Engineer: The target is an Hpt domain-containing protein from Paracoccus sulfuroxidans: MIDWARIVELRDEVGEEEFSPLLELFLDEIESVIMRLPHNDADRMWRDLHFLKGCARNLGFRSLGCLCEAGERQCARNPLAGLRIADVLSCYAESKLLLMRDLSRHDLSQPQARPA

The starting design is a 75-residue minibinder: SLASRILIEYLARALIWGRKFYLRIRRQSGGRLSEAELIASASRVLPFFIPMFLEMAPDEIRAREDADDDDDDDQ

In silico complex, binder last:
């Protein structure tokens, strides 16, 4: 679901101090687009899914990226058989939950300072 | 051209995200960071935003050119 190697690469590219606010910006922008996904405009849906795919891949949300890619292909082939917006939202929510749960296991938030 | 307009639009999005990032860290710093430190921080992430948005452009250019095959964009 999550490409942790990509997330570690992102932190290393931008720097440890920039990583947390950058991650917050990514999540805010992704959420904003998901909340505005058009249901009956295939061209606009394609553009939004294309944007979400790019953001998800660059962030390391592998499953979200795959879902958005499948959705943009469906928009080009059959707009009415489309990706459900609820499925995009559910995939994002699970990805965010796993990200927040496991950040410390990949040394991306803070050192393990106390016994669990 | 169509390709150049799409490319410029993606570059503009990268700059908009750079500004959003700058405003976010300015707000979160609560005055602890100087203007120079804020600009330096935003300058470290902007090189990430640019290629991220530019890699989205080729597929949109191709999709738009394929849609324009009906009316031939080269006229």
């Amino acid at each position: 679901m999550i490409d942790w190697a990509r997330i570690v690469e992102l932190r290393d590219e931008v720097g440890e101090e920039e990583f947390s606010p950058l991650l917050e910006l990514f999540l805010d922008e992704i959420e904003s687009v998901i909340m505005r996904l058009p249901h009956n405009d295939a061209d606009r849906m394609w553009r939004d899914l294309h944007f979400l795919k790019g953001c998800a891949r660059n962030l390391g949300f592998r499953s979200l990226g795959c879902l958005c890619e499948a959705g943009e292909r469906q928009c080009a082939r059959n707009p009415l058989a489309g990706l459900r917006i609820a499925d995009v939202l559910s995939c994002y929510a699970e990805s965010k939950l796993l990200l927040m749960r496991d950040l410390s296991r990949h040394d991306l938030s803070q050192p393990q300072a106390r016994p669990a | 051209s169509l390709a150049s307009r799409i490319l410029i639009e993606y570059l503009a999005r990268a700059l908009i995200w750079g500004r959003k990032f700058y405003l976010r860290i300015r707000r979160q710093s609560g005055g602890r960071l100087s203007e120079a430190e804020l600009i330096a921080s935003a300058s470290r992430v902007l090189p990430f935003f640019i290629p991220m948005f530019l890699e989205m452009a080729p597929d949109e250019i191709r999709a738009r050119e394929d849609a324009d095959d009906d009316d031939d964009d080269d006229q």

Where do they meet?

Analyst: On a helical face of the target, where hydrophobic L22, L25, F26 and F51 are flanked by acidic E13, E18, E24 and E29, with W46 and H50 toward one end. The binder's first helix presents W17, K20, F21 and R24, and its second runs across the site from S41 to R64. Every structure and outcome here is computed, not measured.

Engineer: If the F21R+E60D+A63T variant were made, would it lose grip on the target?

Analyst: Yes, its predicted grip loosens sharply, and no reliable bound arrangement emerges. Binder F21 normally lies against target E18, P21 and L22, while binder E60 and A63 meet target W46. Putting a charge on that largely nonpolar first patch may be costly, but the edits cannot be separated.

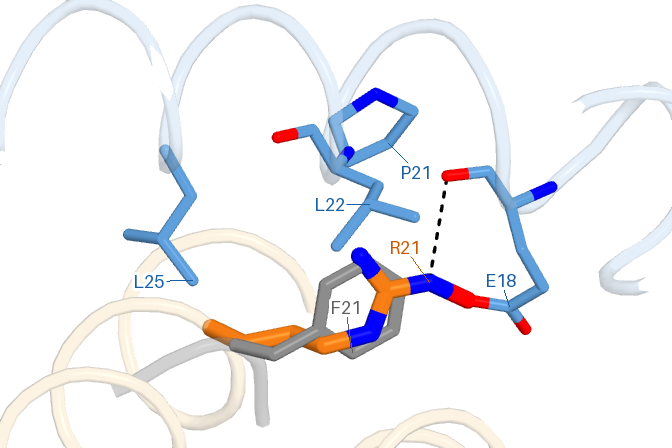
F21R beside target E18, P21, L22 and L25, with the old side chain gray, the new one orange and target residues blue. Dashes in these pictures mark polar contacts in a single prediction; some don't hold up in repeat predictions, and the text doesn't count them.

Engineer: Should R13F+R24I be avoided?

Analyst: Yes, predicted binding drops steeply. At binder position 24, isoleucine gives up arginine's salt bridges to target E24 and D28 and reaches target L25. Neither residue at binder position 13 holds a lasting contact. Elsewhere, binder F48 leaves target F26 and binder F53 leaves target F51, suggesting a disturbed hydrophobic center.

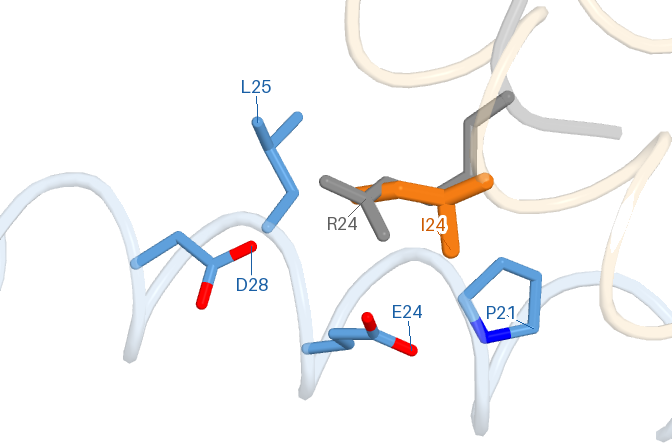
R24I with target P21, E24, L25 and D28.

Engineer: Suppose someone swapped in K20M+F49R+F53E. Would that be an upgrade for binding?

Analyst: No, a large predicted downgrade, with no dependable docking. Methionine cannot keep binder K20's salt bridge to target E29. Binder F49 covers target L22 and L25, and binder F53 touches target F51, so charges there would probably be buried without partners.

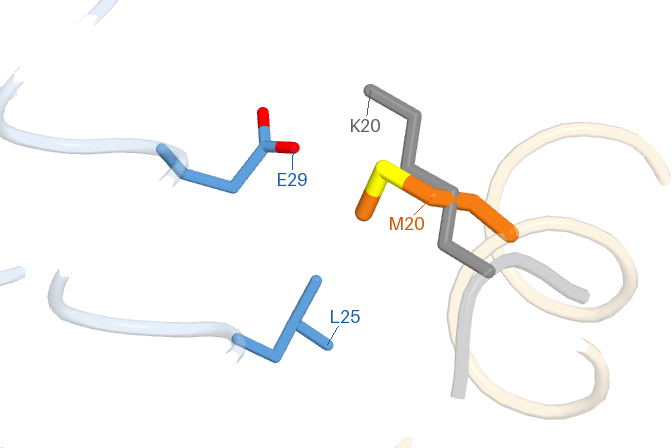
K20M laid onto the earlier design's pose, near target L25 and E29.

Engineer: Is the effect of W17Q on affinity positive, negative, or null?

Analyst: Strongly negative in the prediction, and the binder finds no convincing position. Its W17 spans target L25, F26, E29, F51 and C55. The smaller, polar glutamine presumably cannot fill that space. Since this edit stands alone, it marks the tryptophan as an anchor.

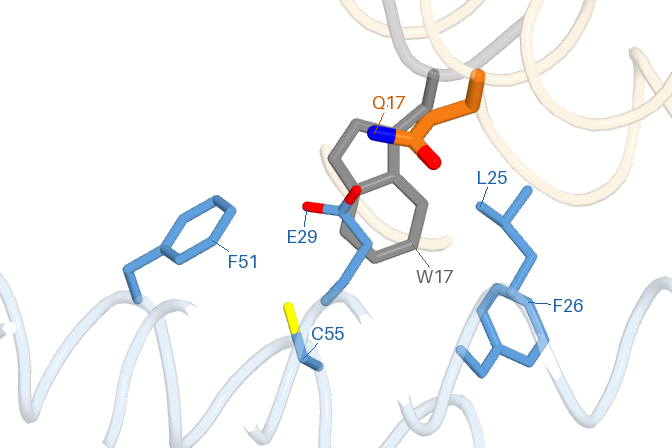
W17Q among target L25, F26, E29, F51 and C55.

Engineer: Should I expect K20G+M56Y to leave binding intact, or change it?

Analyst: Expect a change, much for the worse, with the bound geometry left uncertain. Glycine removes binder K20's contacts with target L25 and E29 and may weaken the helix. Binder M56 fits against target F51 and G54, with a backbone hydrogen bond involving target H50, and a rigid tyrosine may crowd that spot. Either edit could be responsible.

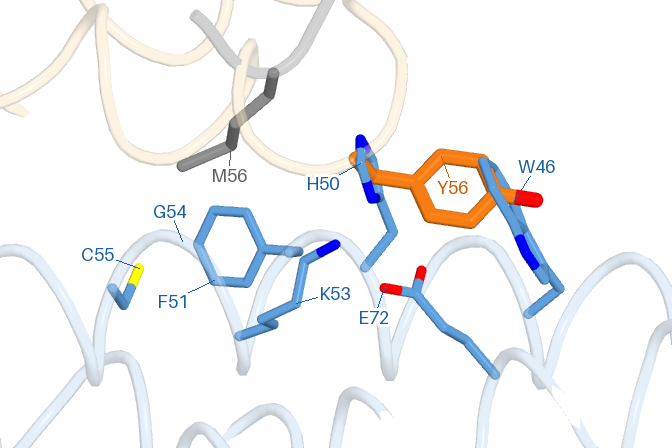
M56Y laid onto the earlier design's pose, near target H50, F51, G54 and C55.

Engineer: How would A63V change the binder's engagement with the target?

Analyst: It strengthens predicted engagement, and this variant becomes the working design. Both alanine and valine rest against target W46. The partner is the same, so the likely benefit is more nonpolar surface against its indole ring.

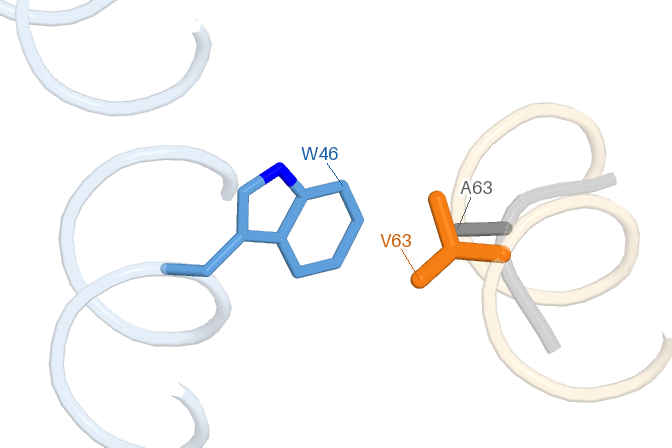
A63V next to target W46.

Engineer: Would an R24I+R64K+D72S variant lose grip?

Analyst: Yes, its modelled grip loosens. Binder I24 again trades salt bridges for contact with target L25. Binder K64 avoids the arginine's closeness to the like-charged target R47, and binder position 72 stays off the interface, in a loop. However, binder D59 loses target H50, and binder E60 and V63 lose target W46, so that end may be lifting away.

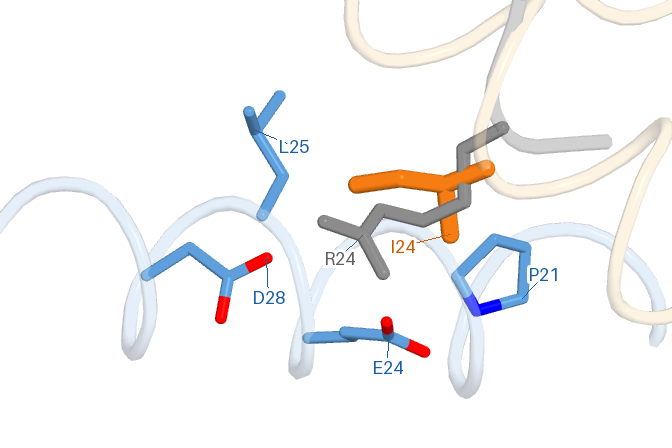
R24I near target P21, E24, L25 and D28.

Engineer: Should F48Y+V63W be avoided?

Analyst: Not necessarily; it is predicted to be neutral. Binder Y48 adds hydrogen bonds to target R6 and the backbone of target N58, while exchanging target L22 for V14. Binder W63 keeps target W46, reaches target C75 and A76, and hydrogen-bonds to target D43. The extra contacts bring no net gain, so the working design keeps F48 and V63.

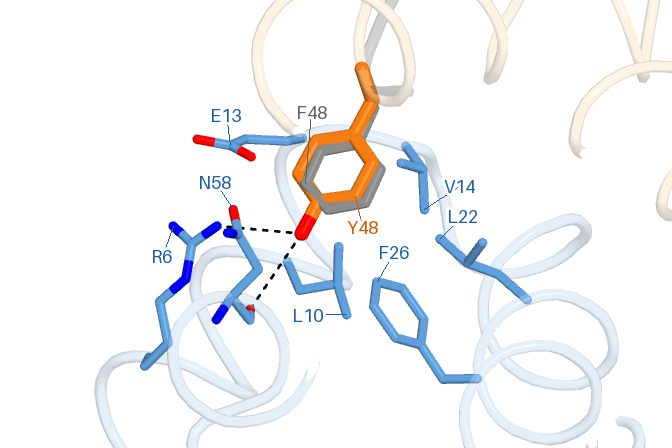
F48Y with target R6, L10, V14, L22, F26 and N58.

Engineer: Would swapping in R44K be an upgrade?

Analyst: No, the prediction is more of a wash. Lysine preserves the salt bridge to target E18 and also lies against that residue. Either positive side chain seems to serve, and the binder's R44 stays.

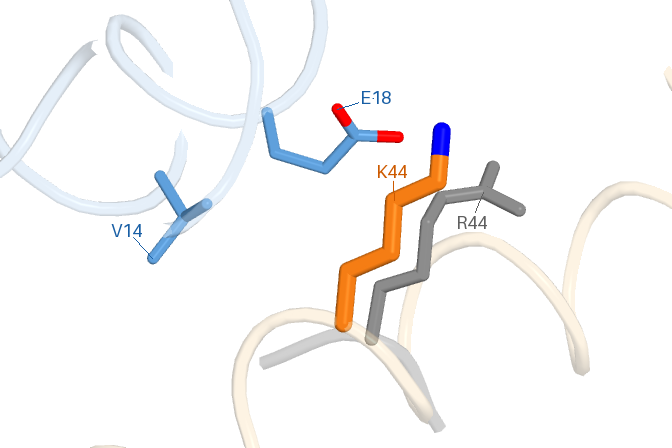
R44K near target V14 and E18.

Engineer: Is the effect of R24I+Q28R+D59E positive, negative, or null?

Analyst: Positive for predicted affinity, and all three enter the working design. Binder I24 covers target P21, E24 and L25. Where binder Q28 only hydrogen-bonded to target E24, R28 forms a salt bridge with it, hydrogen-bonds to target S20 and leans on target P21. Binder E59 keeps target H50 and pairs with target K53, despite the nearby negative target E72. Binder R27 also pairs with target E24, and binder W17 hydrogen-bonds to target E29.

R24I appeared in two losing variants, so it may work here because R28 takes over the charge pairing, though no edit is isolated.

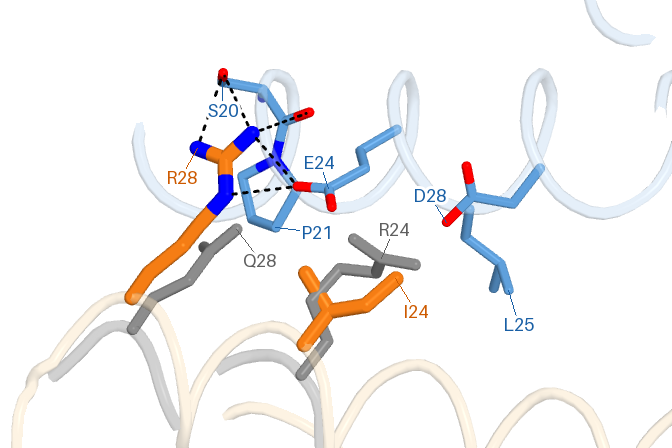
R24I and Q28R with target S20, P21, E24, L25 and D28.

Engineer: Should I expect R13F by itself to leave binding intact, or change it?

Analyst: Expect it to change greatly, for the worse. In the working design, binder R13 touches target F51, whereas phenylalanine makes no lasting contact. Binder F53 also loses target F51, and binder W17 loses its hydrogen bond to target E29. The flexible arginine may support this cluster in a way a rigid ring cannot. That could also explain much of the R13F+R24I result.

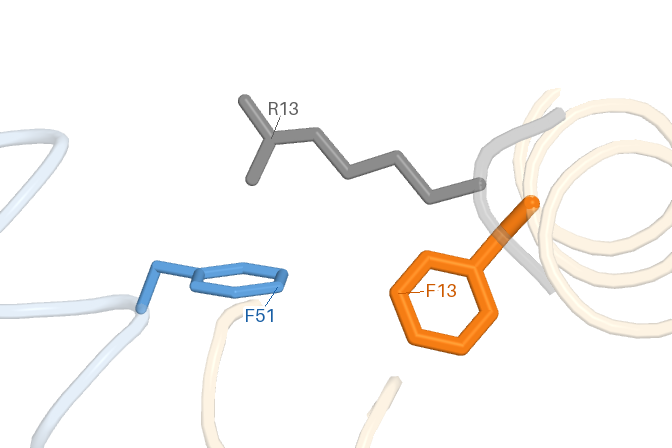
R13F near target F51.

Engineer: How would F48I change engagement?

Analyst: It leaves computed engagement about unchanged. Isoleucine keeps target L10, E13 and V14 but no longer reaches target L22 and F26, while binder M52 picks up target C55. The ring appears dispensable, although the working design retains it.

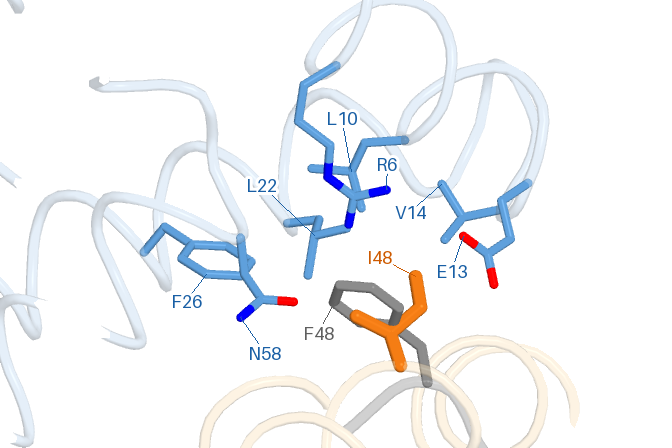
F48I with target L10, E13, V14, L22 and F26.

Engineer: If the I24R+R28N+Q75N variant were made, would it lose grip?

Analyst: Yes, its predicted grip loosens. Binder R24 regains salt bridges to target E24 and D28 but loses target L25. The short binder N28 only grazes target E24, giving up target S20 and P21, and binder R27 loses its salt bridge too. Binder position 75 stays clear of the target. This supports I24 and R28 as a pair, without dividing the credit.

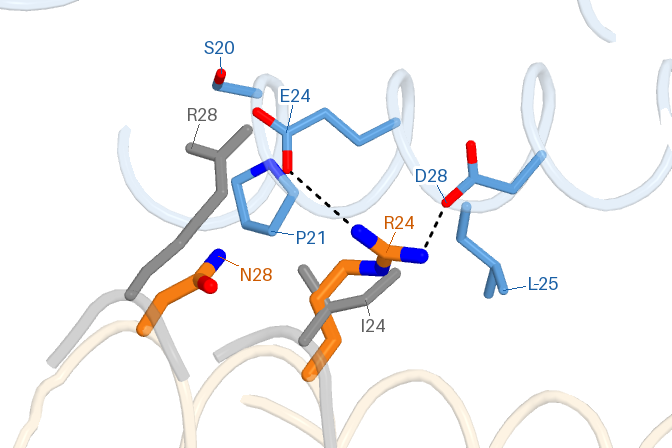
I24R and R28N with target S20, P21, E24, L25 and D28.

Engineer: Should I39T be avoided?

Analyst: Yes, modelled binding drops. Neither side chain holds on to the target, so direct contacts do not explain it. Threonine may destabilize the binder's second helix or its packing, which would fit the more distant losses of binder R13 from target F51 and binder E60 from target W46.

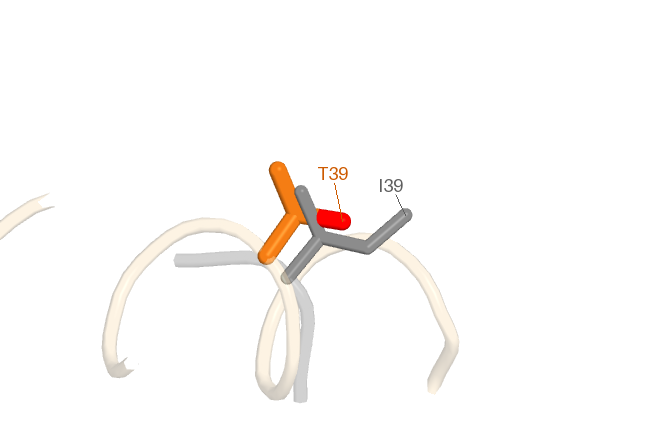
I39T, with no target residue close enough to be drawn.

Engineer: Suppose someone swapped in Y10R+F48L+F53L. Would that be an upgrade?

Analyst: No, a major predicted downgrade. Binder R10 loses the tyrosine's faint contact with target H50, binder L48 keeps only target E13 and V14, and binder L53 falls short of target F51. Binder E59 also leaves target H50 and K53. Since F48I is tolerated, suspicion falls more on the other two edits.

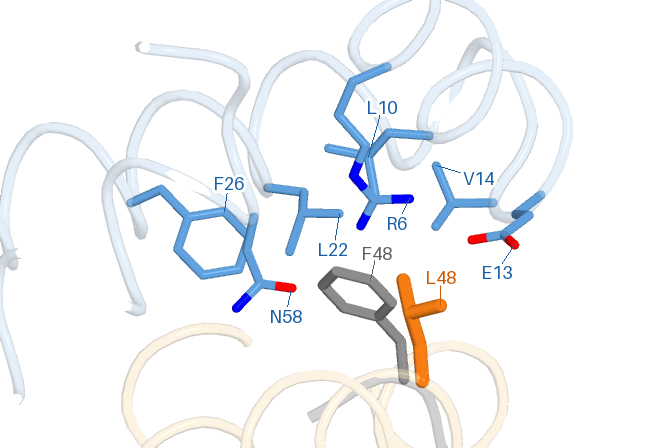
F48L with target L10, E13, V14, L22 and F26.

Engineer: Is the effect of F48T+E59D positive, negative, or null?

Analyst: Essentially null for computed affinity, so the working design stands. Binder T48 merely brushes target L10, E13 and V14. Binder D59 keeps target H50 but loses the salt bridge to target K53. Neither the ring nor that bridge seems essential here.

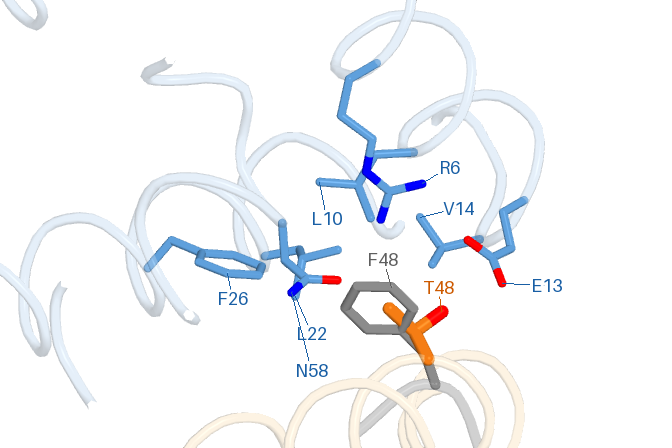
F48T near target L10, E13, V14, L22 and F26.

Engineer: Should I expect F49M+F53E to leave binding intact, or change it?

Analyst: Expect a severe change for the worse, with no trustworthy complex. Methionine is still hydrophobic but may cover target L22 and L25 less well than binder F49. Glutamate puts a charge where binder F53 meets target F51. Every variant replacing F53 so far fares badly, though always with other edits present.

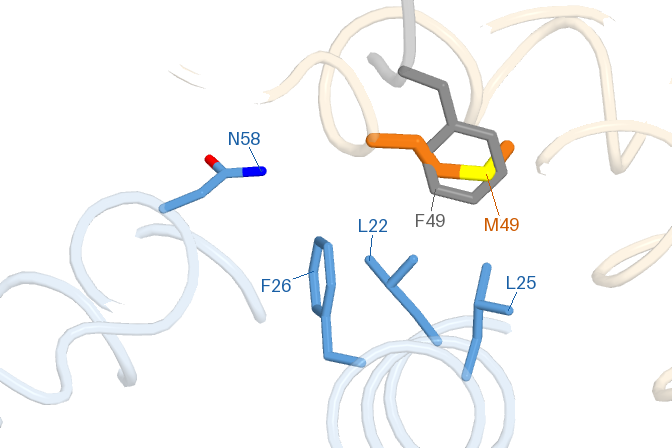
F49M with target L22, L25, F26 and N58.

Engineer: How would L2M+P51R change engagement?

Analyst: It strengthens predicted engagement, and both edits join the working design. Binder R51 forms a salt bridge to target E13, where proline had no lasting contact, and binder F48 gains target N58. Removing a proline may also steady the second helix. Binder position 2 stays off the target, so P51R is the likelier cause, though it is not tested alone.

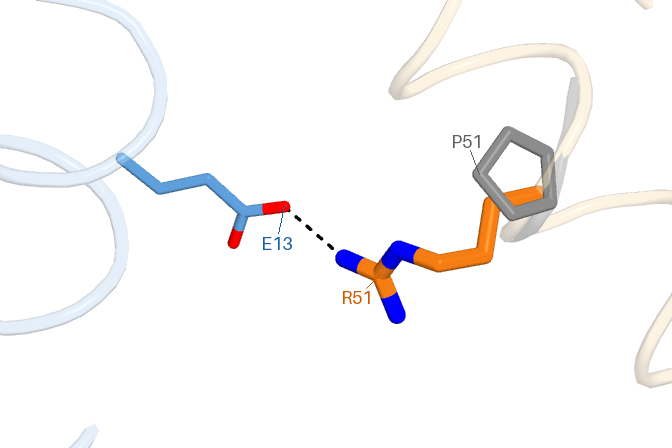
P51R beside target E13.

Engineer: Would an S41F+M52Y+E59S variant lose grip?

Analyst: Yes, its predicted grip loosens greatly. Binder F41 cannot make serine's hydrogen bond to target E18. Binder Y52 leaves target F26, moves against target G54 and hydrogen-bonds to the backbone of target C55. Binder S59 loses target K53 and scarcely reaches target H50. The damage could come from any of these.

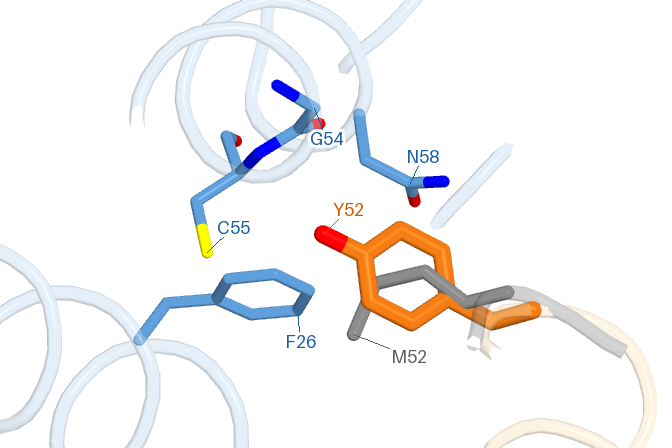
M52Y with target F26, G54, C55 and N58.

Engineer: Which design comes out best overall?

Analyst: The one carrying L2M+R24I+Q28R+P51R+D59E+A63V, which has a confidently modelled interface and is predicted to bind far better than the start: SMASRILIEYLARALIWGRKFYLIIRRRSGGRLSEAELIASASRVLPFFIRMFLEMAPEEIRVREDADDDDDDDQ

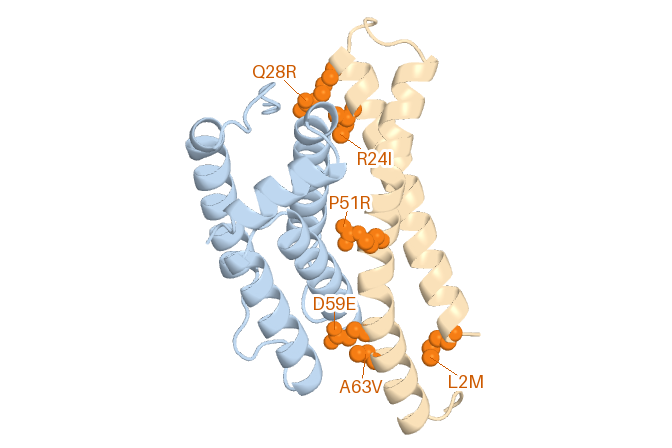
The whole final complex, with the target pale blue, the binder pale orange and side chains that differ from the start as orange spheres.

Engineer: So what does this target want from a binder?

Analyst: The predictions favor a hydrophobic center with charged partners around it. The clearest anchor is binder W17, against target L25, F26 and F51, with binder R13 apparently supporting that region. They also favor keeping the binder's aromatic F21, F49 and F53 and flexible M52 and M56, though that evidence comes from combined edits.

Around the rim, the favored design sets positive side chains against the target's glutamates: binder K20 with E29, R27 and R28 with E24, arginine or lysine at 44 with E18, and R51 with E13. Binder I24 suits target P21 and L25 when R28 accompanies it, valine at binder 63 improves on alanine beside target W46, and either acidic residue serves at binder 59. Binder position 48 tolerates quite different side chains.

The predictions argue against charged or small polar residues in the hydrophobic center, phenylalanine at binder 13, and probably tyrosine in place of the interface methionines. They also favor keeping binder I39, since even a residue away from the target can matter to the fit.